# A minibinder against a Sphingobacteriaceae PorT family protein

A lone arginine, the only positively charged residue of the site, sat between two tyrosines along one strand of the target, a PorT family protein from Sphingobacteriaceae. A 66-residue minibinder was modelled against that strand. Nothing was measured in the lab: all structures were computed, and each effect was judged from a prediction of the interface.

Target sequence: MNSRLCFFLLCFRSCLPCKAQMYYENNPRTFKGLLSAGLNGSQIDGDGPAGYHSWGFTGGIGTAVQWHRNISTSIELLYSQRGSVQKGEMKNGAVERFKINTDYIEMPVCLNVNDNKALTVGVGISPAVLLNYRIAYQLTDAATGTVNTTPPVCLANPMKEYDVSGLVKMQFRCFRSLSIGAKYQYSLISLRPPCEGDTRANGQYHNVIGFYLQYKI

Starting binder: SEEPLFVEILYLNGSHYLIIFFRRDGEYRLRVRRLEDGEEIEGPADNDPHPSAKVLYYISILEARR

Co-folded model of the target and the binder:
């Protein structure tokens, strides 16, 4: 049985014997502060290209509440960059290039389960509002080098000003207050109609894998 | 005549901007149009194929015209 008195007495001079086994706190409804920073690798499903070639930053603050020794709920407020990149692909005798960058403020709400050591896994839903976006487009005829800058309708249509995504995450506590993690995030609603000639007829969706550091206050 | 190089669609401050980067008579130029009202400005660009700072400058002029 770990106790808070034992933890306090040992942390002052030498808490090393308890360190490896004192991962969780048996103190329900204690709010803990969170700081997060990381990188996103992203794509947009339904815009043609595959692969996580668009990179962006994410970071922000949050809070977590421990309900049981193994179960917590967290809510964060994050800045998140997502997008898609087509670096150059032959289409009908022309090379198509485009880059989509989107910036969001999102509020992930997660249910987290830990193993009382270092590993935490979580699932959640993240509503987001769009701050801005940028789409750059170019189509170059392979034979003549002539450039066409008219984007297809699927790229020209305005994006929705909001998104809601589902996420799963896994994180490891590296130090007492510091964790490293990875998350997978996918839009639950369409961002806009699908591109013409797209093999998916269901619309466009953010598809994001993130790697982050989290600091508990 | 005009040689277009790329186009950008930018959503910023609740407005959509269409930006055309092109080359005319050996000079790089930008054309920026606010899609909501059709207000447009064209001017010189830097000798950089992708001059983001100039785009923001022309957008600021369009915002000042409100």
């Amino acid at each position: 049985m770990n106790s808070r008195l034992c933890f306090f007495l040992l942390c002052f001079r030498s808490c090393l014997p308890c360190k490896a086994q004192m991962y969780y706190e048996n103190n329900p409804r204690t709010f803990k502060g969170l700081l997060s920073a990381g990188l996103n690798g992203s794509q947009i499903d339904g815009d043609g290209p595959a692969g996580y070639h668009s990179w962006g930053f994410t970071g922000g603050i949050g809070t977590a509440v421990q309900w049981h020794r193994n179960i917590s709920t967290s809510i964060e407020l994050l800045y998140s960059q997502r997008g898609s990149v087509q670096k150059g692909e032959m289409k009908n005798g022309a090379v198509e290039r485009f880059k989509i960058n989107t910036d969001y403020i999102e509020m992930p709400v997660c249910l987290n389960v830990n193993d009382n050591k270092a590993l935490t896994v979580g699932v959640g839903i993240s509503p987001a509002v769009l701050l801005n976006y940028r789409i750059a487009y170019q189509l170059t005829d392979a034979a003549t080098g002539t450039v066409n800058t008219t984007p297809p309708v699927c790229l020209a249509n305005p994006m929705k000003e909001y998104d809601v995504s589902g996420l799963v995450k896994m994180q490891f506590r590296c130090f007492r207050s510091l964790s490293i993690g990875a998350k997978y995030q996918y839009s639950l609603i369409s961002l806009r109609p699908p591109c013409e000639g797209d093999t998916r007829a269901n619309g466009q969706y953010h598809n994001v894998i993130g790697f982050y550091l989290q600091y508990k206050i | 005549s005009e040689e277009p190089l790329f186009v950008e669609i930018l959503y910023l401050n609740g407005s959509h901007y269409l930006i055309i980067f092109f080359r005319r008579d050996g000079e790089y130029r930008l054309r920026v149009r606010r899609l909501e009202d059709g207000e447009e400005i064209e001017g010189p660009a830097d000798n950089d194929p992708h001059p983001s700072a100039k785009v923001l400058y022309y957008i600021s002029i369009l915002e000042a015209r409100r």

The binder's first strand paired with the target's, with backbone hydrogen bonds running from binder Val7, Ile9 and Tyr11 to target Tyr137, Ile135 and Tyr133, respectively. Binder Glu8 formed a salt bridge with the arginine, Arg134. Below, residues numbered up to 66 belong to the binder and higher numbers to the target. Each trial made one change to the working design, the best so far, and was compared with it.

## The middle of the first strand and the Pro158 patch

The first trial was I9T. Besides its backbone bond to target Ile135, binder Ile9 rested its side chain on Ala156. The predicted binding outlook was strongly negative, and the change was dropped. No reliable placement of the binder emerged. Threonine is branched like isoleucine but smaller and more polar, so it probably served this hydrophobic spot poorly.

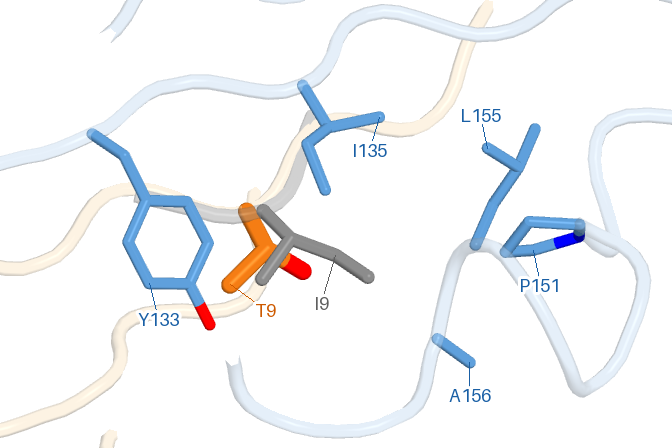
I9T, laid onto the earlier design's pose near Ile135, Leu155 and Ala156, with the old side chain gray, the new one orange and target residues blue. Here and below, any dashes link polar atoms that lie close in one sampled model; the text follows the consensus of the predictions, so the two can differ.

H16I replaced a histidine on the binder's second strand that hydrogen-bonded to target Tyr133 and lay against both that ring and Pro158. Under H16I, the interface was predicted to become much stronger, and the variant became the working design. Ile16 touched only Pro158. A compact hydrocarbon against the nonpolar proline ring was apparently worth more than the histidine's hydrogen bond.

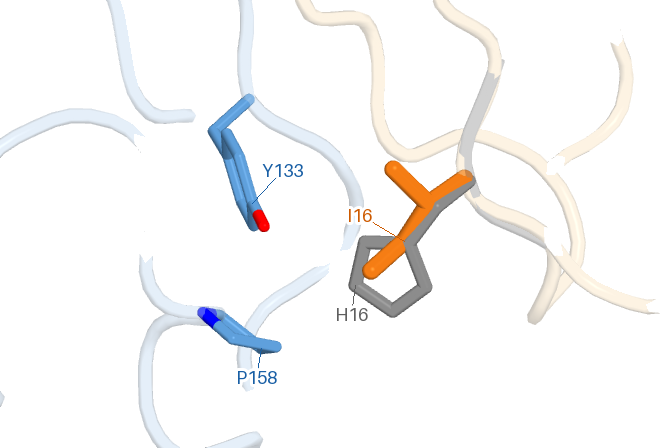
H16I beside target Tyr133 and Pro158.

I16W then put tryptophan in place of the isoleucine resting on Pro158. Due to I16W, the modelled interaction was severely undermined, so Ile16 stayed. The variant had no dependable bound arrangement to inspect. Tryptophan is also hydrophobic, which suggested that size and shape mattered here and that its broad ring system did not fit.

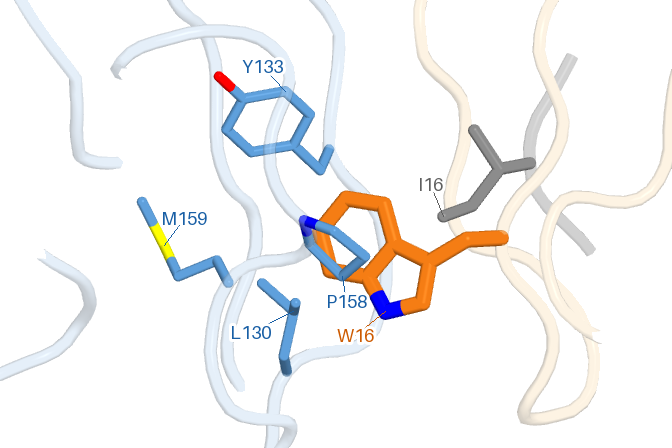
I16W with target Leu130, Tyr133, Pro158 and Met159.

## The far end of the first strand

Y11E changed a tyrosine that spread across target Leu130, Leu131, Asn132, Tyr133 and Glu161 while its backbone paired with Tyr133. What the variant did to predicted binding was reduce it sharply, and it was discarded. The binder's position on the target became uncertain. Glutamate removed the aromatic surface and would have brought a negative charge near Glu161, and either could have been responsible.

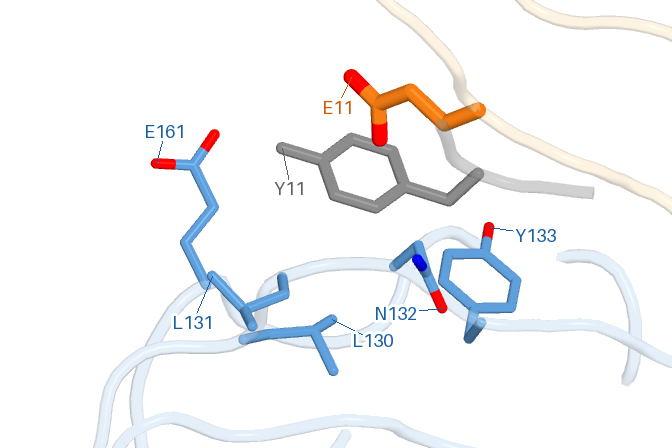
Y11E with target Leu130, Leu131, Asn132, Tyr133 and Glu161.

## The start of the first strand and the Thr149 side

L5P altered a leucine whose contact was a backbone hydrogen bond to target Gln138. With L5P made, the binder was expected to bind far worse, and Leu5 was retained. Pro5 kept the bond and even reached Val147 and Thr149, but binder Val7 lost its side-chain contact with Tyr137. Proline restricts the backbone, and it may have bent the start of the strand away from its preferred path.

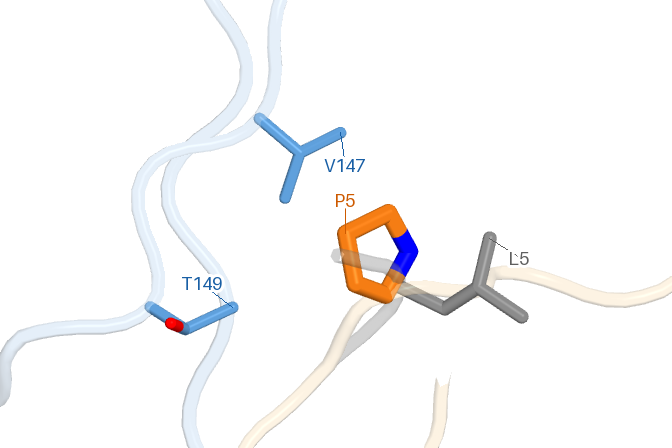
L5P near target Val147 and Thr149.

P4Q exchanged a proline that only grazed target Val147 and Thr149. The change pushed predicted binding steeply downward and was not kept. Gln4 did form a hydrogen bond to Thr149, so the contacts did not explain the loss. One possibility was that the proline's rigidity mattered more than anything it touched.

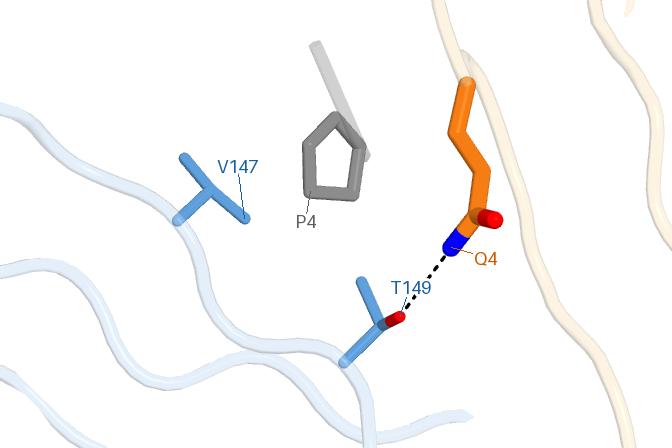
P4Q near target Val147 and Thr149.

V7L lengthened a valine that paired with the backbone of target Tyr137 and leaned on Tyr137 and Thr149. The predicted binding outlook was about neutral, and the working design kept valine. Leu7 preserved the pairing and the Thr149 contact while exchanging the Tyr137 side chain for Pro151. One nonpolar contact seemed to stand in for another.

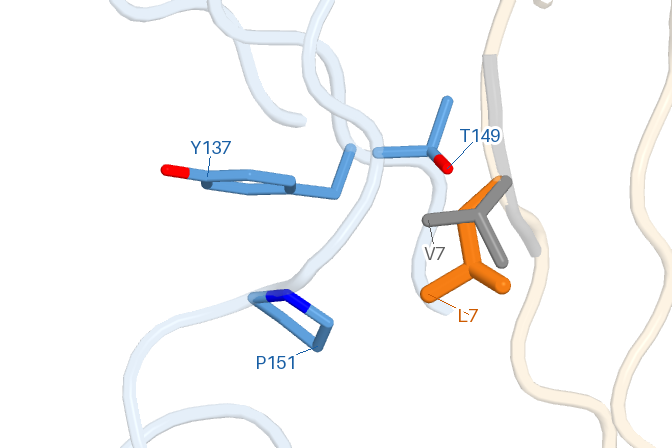
V7L among target Tyr137, Thr149 and Pro151.

P4I returned to the proline and its faint contact with Val147 and Thr149. Under P4I, the computed interface became much weaker, so Pro4 remained. Ile4 found no consistent partner, the backbone bonds from binder Leu5 to Gln138 and from Val7 to Tyr137 disappeared, and Val7 came off the Tyr137 ring. With both a polar and a nonpolar replacement faring badly, the proline most likely helped by shaping the entry into the strand.

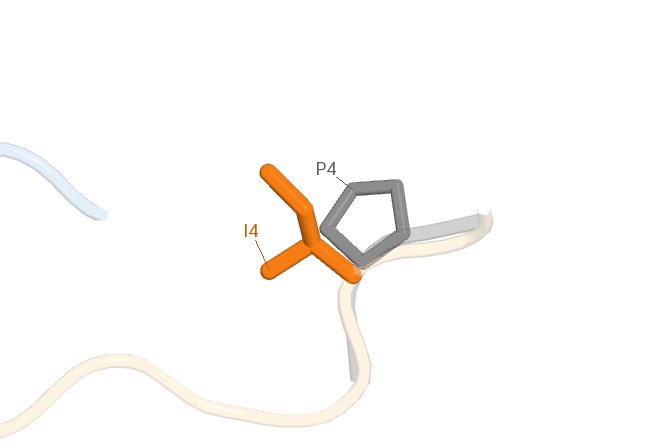
P4I, with the old binder laid onto the new pose and no target residue close enough to be drawn.

## The stretch from Arg134 to Glu161

E8D shortened the glutamate that lay along target Arg134 and Ala136 and formed the salt bridge with Arg134. Due to E8D, the predicted interaction was badly undermined, and the change was rejected. Asp8 kept the salt bridge and the Ala136 contact but no longer nestled against the arginine. Binder Pro4 gained contact with Thr149, and Ile9 with Pro151, to no net benefit. Charge alone appeared insufficient: glutamate's extra methylene probably added useful surface, and aspartate is generally less suited to strands.

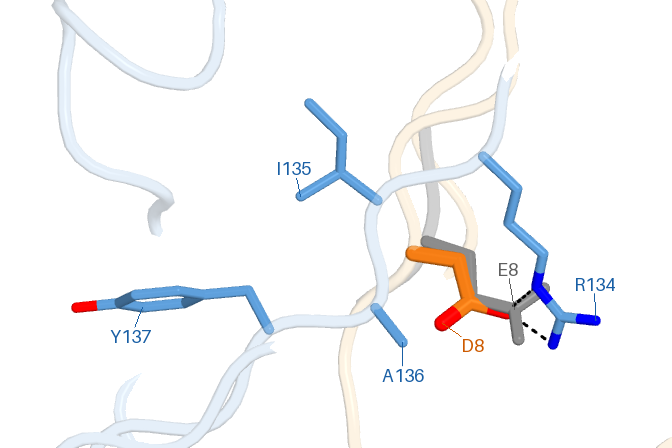
E8D opposite target Arg134, Ile135, Ala136 and Tyr137.

Y11F removed just the hydroxyl from the tyrosine covering target Leu130 through Tyr133 and Glu161. Relative to the working design, the variant did essentially nothing to predicted binding, and Tyr11 was left in place. Phe11 held the backbone pairing with Tyr133 and every contact except Leu131. Together with Y11E, this pointed to the ring as the useful part of the side chain.

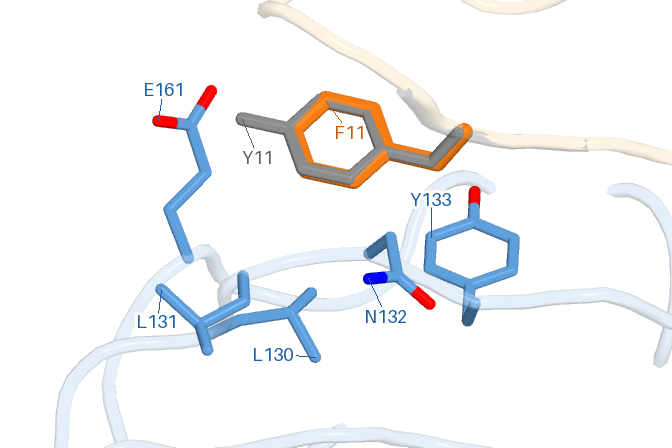
Y11F with target Leu130, Leu131, Asn132, Tyr133 and Glu161.

## The position facing Tyr137

V7G took away the side chain that leaned on target Tyr137 and Thr149. With V7G made, the binder was predicted to bind better, and the change joined H16I in the working design. Gly7 kept the backbone pairing, while binder Ile9 and Leu18 now met Tyr137 and Pro4 settled against Thr149. Glycine is usually a poor strand former, but opposite an aromatic residue it can leave room for the ring to lie across the sheet. That may have let Tyr137 reach its new partners.

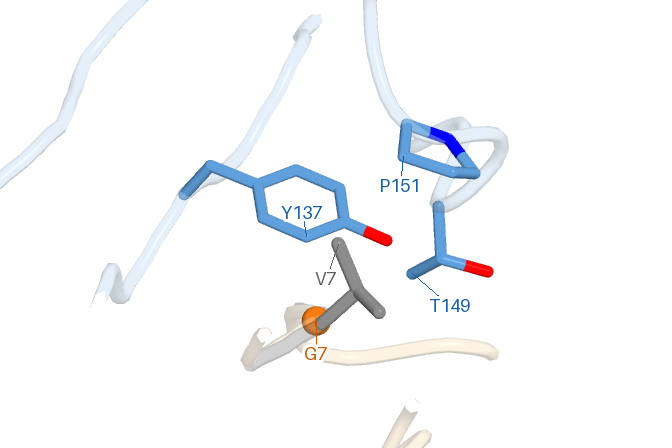
V7G among target Tyr137, Thr149 and Pro151.

G7T added a small polar side chain where glycine made only its backbone link to Tyr137. This pushed expected binding far downward, and Gly7 stayed. Thr7 kept the pairing, touched Thr149 and hydrogen-bonded to it, including to its backbone. However, binder Ile9 shifted from Tyr137 to Pro151, Pro4 left Thr149, and Phe6 lost a contact it had with Gln138. The new bonds apparently could not repay the disturbed fit around them.

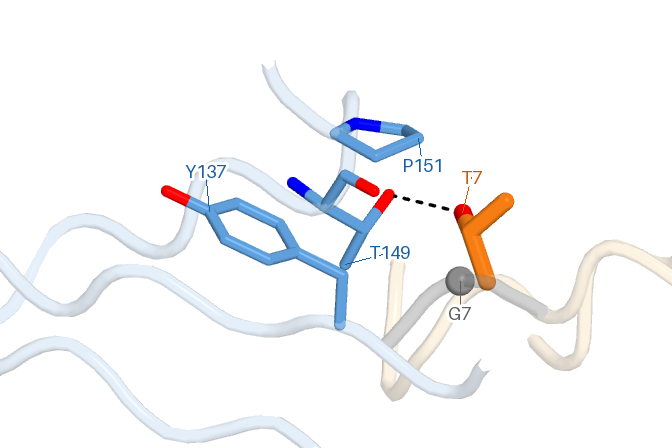
G7T among target Tyr137, Thr149 and Pro151.

## The two ends of the paired strand

Y11E was tried again, now with Gly7 present. Here Tyr11 touched target Leu130, Asn132 and Tyr133, paired with the Tyr133 backbone and hydrogen-bonded to Glu161. The predicted outlook was strongly negative, and the tyrosine was kept. Once more the binder could not be placed with any certainty, suggesting that the better fit around position 7 did not make up for swapping this ring for an acid.

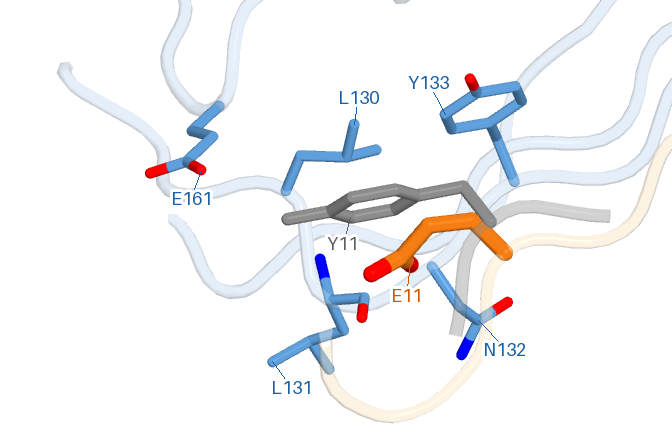
Y11E in the Gly7 design, with target Leu130, Tyr133 and Glu161.

L5I swapped in an isomer of the leucine whose backbone bonded to target Gln138. Under L5I, the modelled interface became neither clearly stronger nor weaker, and the change was not carried forward. Ile5 kept the bond, although neighbouring Phe6 lost touch with Gln138. This fitted the idea that position 5 worked through its main chain, which isoleucine leaves free to adopt a strand shape and proline constrains.

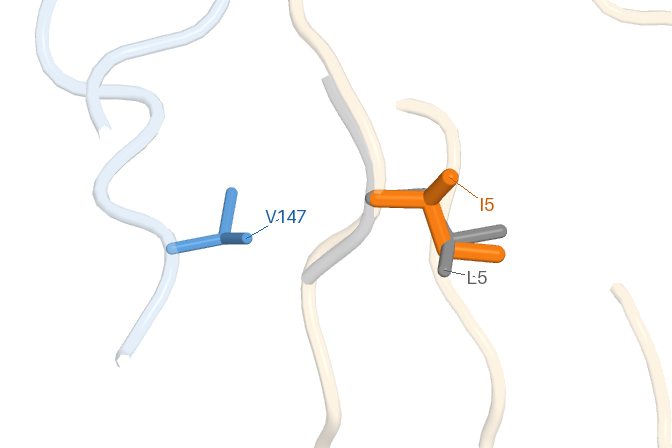
L5I near target Val147.

## The hydrophobic patch from Tyr137 to Ala156

I9Y enlarged the isoleucine that paired with target Ile135 and now sat against Tyr137, Leu155 and Ala156. Due to I9Y, the interaction was predicted to be heavily undermined, so Ile9 remained. Tyr9 kept the pairing and Ala156 but touched Pro151 in place of Tyr137 and Leu155. Further back, binder Pro4 lost Thr149, and both Leu5 and Phe6 lost Gln138. The ring was probably too bulky for the patch and pried the start of the strand loose.

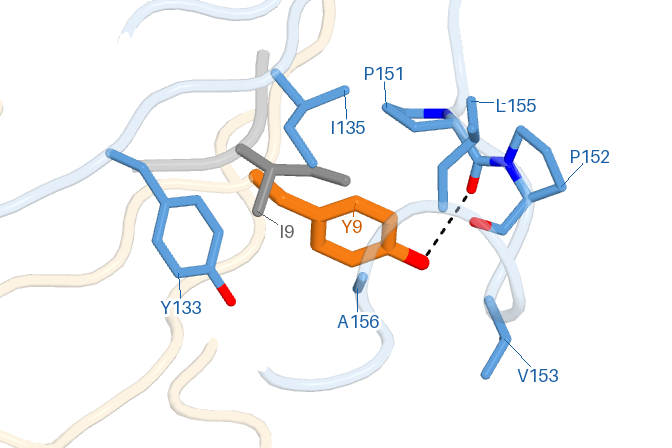
I9Y with target Ile135, Pro151, Leu155 and Ala156.

G7I placed a branched hydrocarbon on the glycine paired with Tyr137. What it did to computed binding was reduce it greatly, and it was set aside. Ile7 kept the pairing and contacted Tyr137, Thr149 and Pro151. As with threonine, though, Ile9 moved from Tyr137 to Pro151, Pro4 left Thr149 and Phe6 left Gln138. The same rearrangement with polar and nonpolar side chains suggested that filling the space was itself the problem.

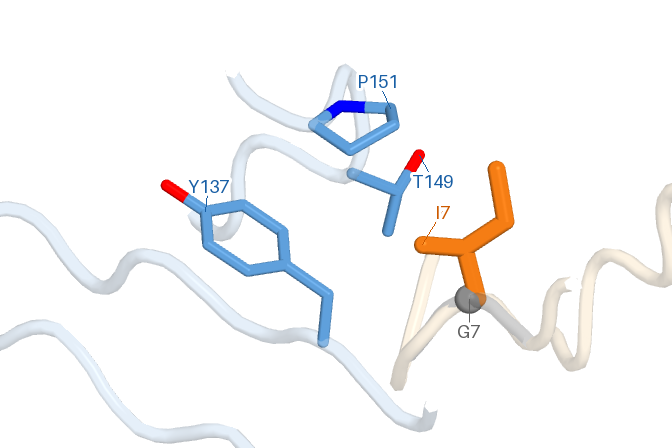
G7I among target Tyr137, Thr149 and Pro151.

I9L moved the branch point of the side chain lying against Tyr137, Leu155 and Ala156. With I9L made, the binder was expected to bind about equally well, and the working design kept isoleucine. Leu9 retained the Ile135 pairing and touched Leu155 and Ala156, though not Tyr137, and binder Pro4 slipped off Thr149. Set beside threonine and tyrosine, this implied that a medium-sized aliphatic side chain mattered more than its exact branching.

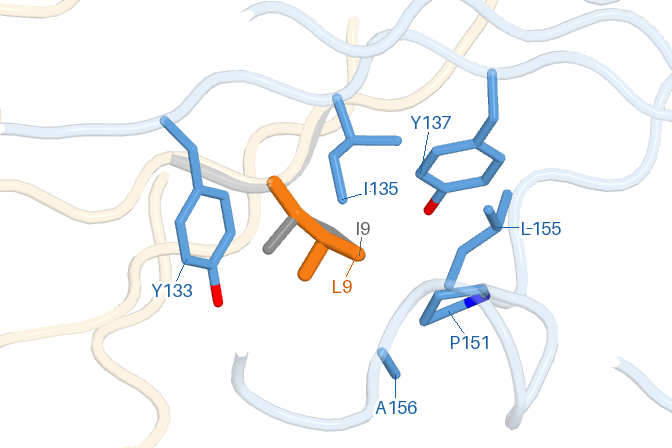
I9L with target Ile135, Tyr137, Leu155 and Ala156.

## The whole interface

The best design overall was V7G/H16I. Its predicted binding was far better than that of the starting binder, and its interface was modelled with confidence.

Final binder: SEEPLFGEILYLNGSIYLIIFFRRDGEYRLRVRRLEDGEEIEGPADNDPHPSAKVLYYISILEARR

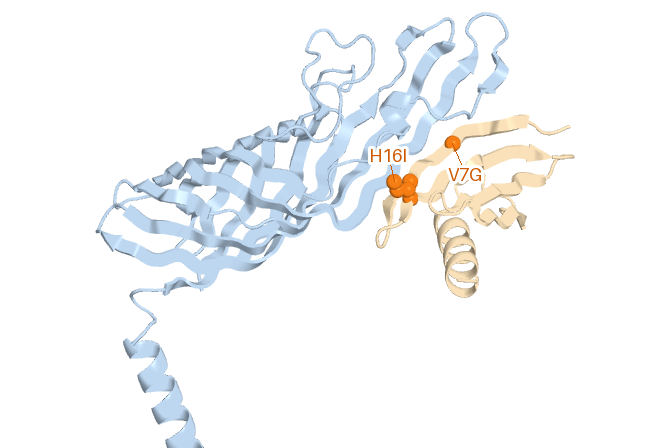
The final complex, with the target pale blue, the binder pale orange and the side chains that differ from the start shown as orange spheres.

The predictions favored a binder strand whose positions 5, 7, 9 and 11 hydrogen-bonded through the backbone to target Gln138, Tyr137, Ile135 and Tyr133. Along it, they favored proline at 4, leucine or isoleucine at 5, and glycine at 7, apparently to leave room for Tyr137. Position 8 was best served by a full-length glutamate against Arg134, position 9 by isoleucine or leucine against Leu155 and Ala156, and position 11 by an aromatic ring over Leu130, Asn132 and Tyr133. On the second strand, they favored a compact hydrophobic side chain, isoleucine, at 16 against Pro158. Binder Leu10 (on Arg134), Leu18 (on Tyr137 and Pro151) and Ile20 (on Thr149) also contributed contacts but were never varied.

The predictions disfavored replacing Pro4, putting proline at 5, refilling position 7, shortening the acid at 8, placing threonine at 9 or glutamate at 11, and using bulky rings at 9 or 16. New hydrogen bonds to Thr149 accompanied large predicted losses whenever they appeared, so the models favored an undisturbed strand pairing and well-sized nonpolar side chains over extra polar contacts.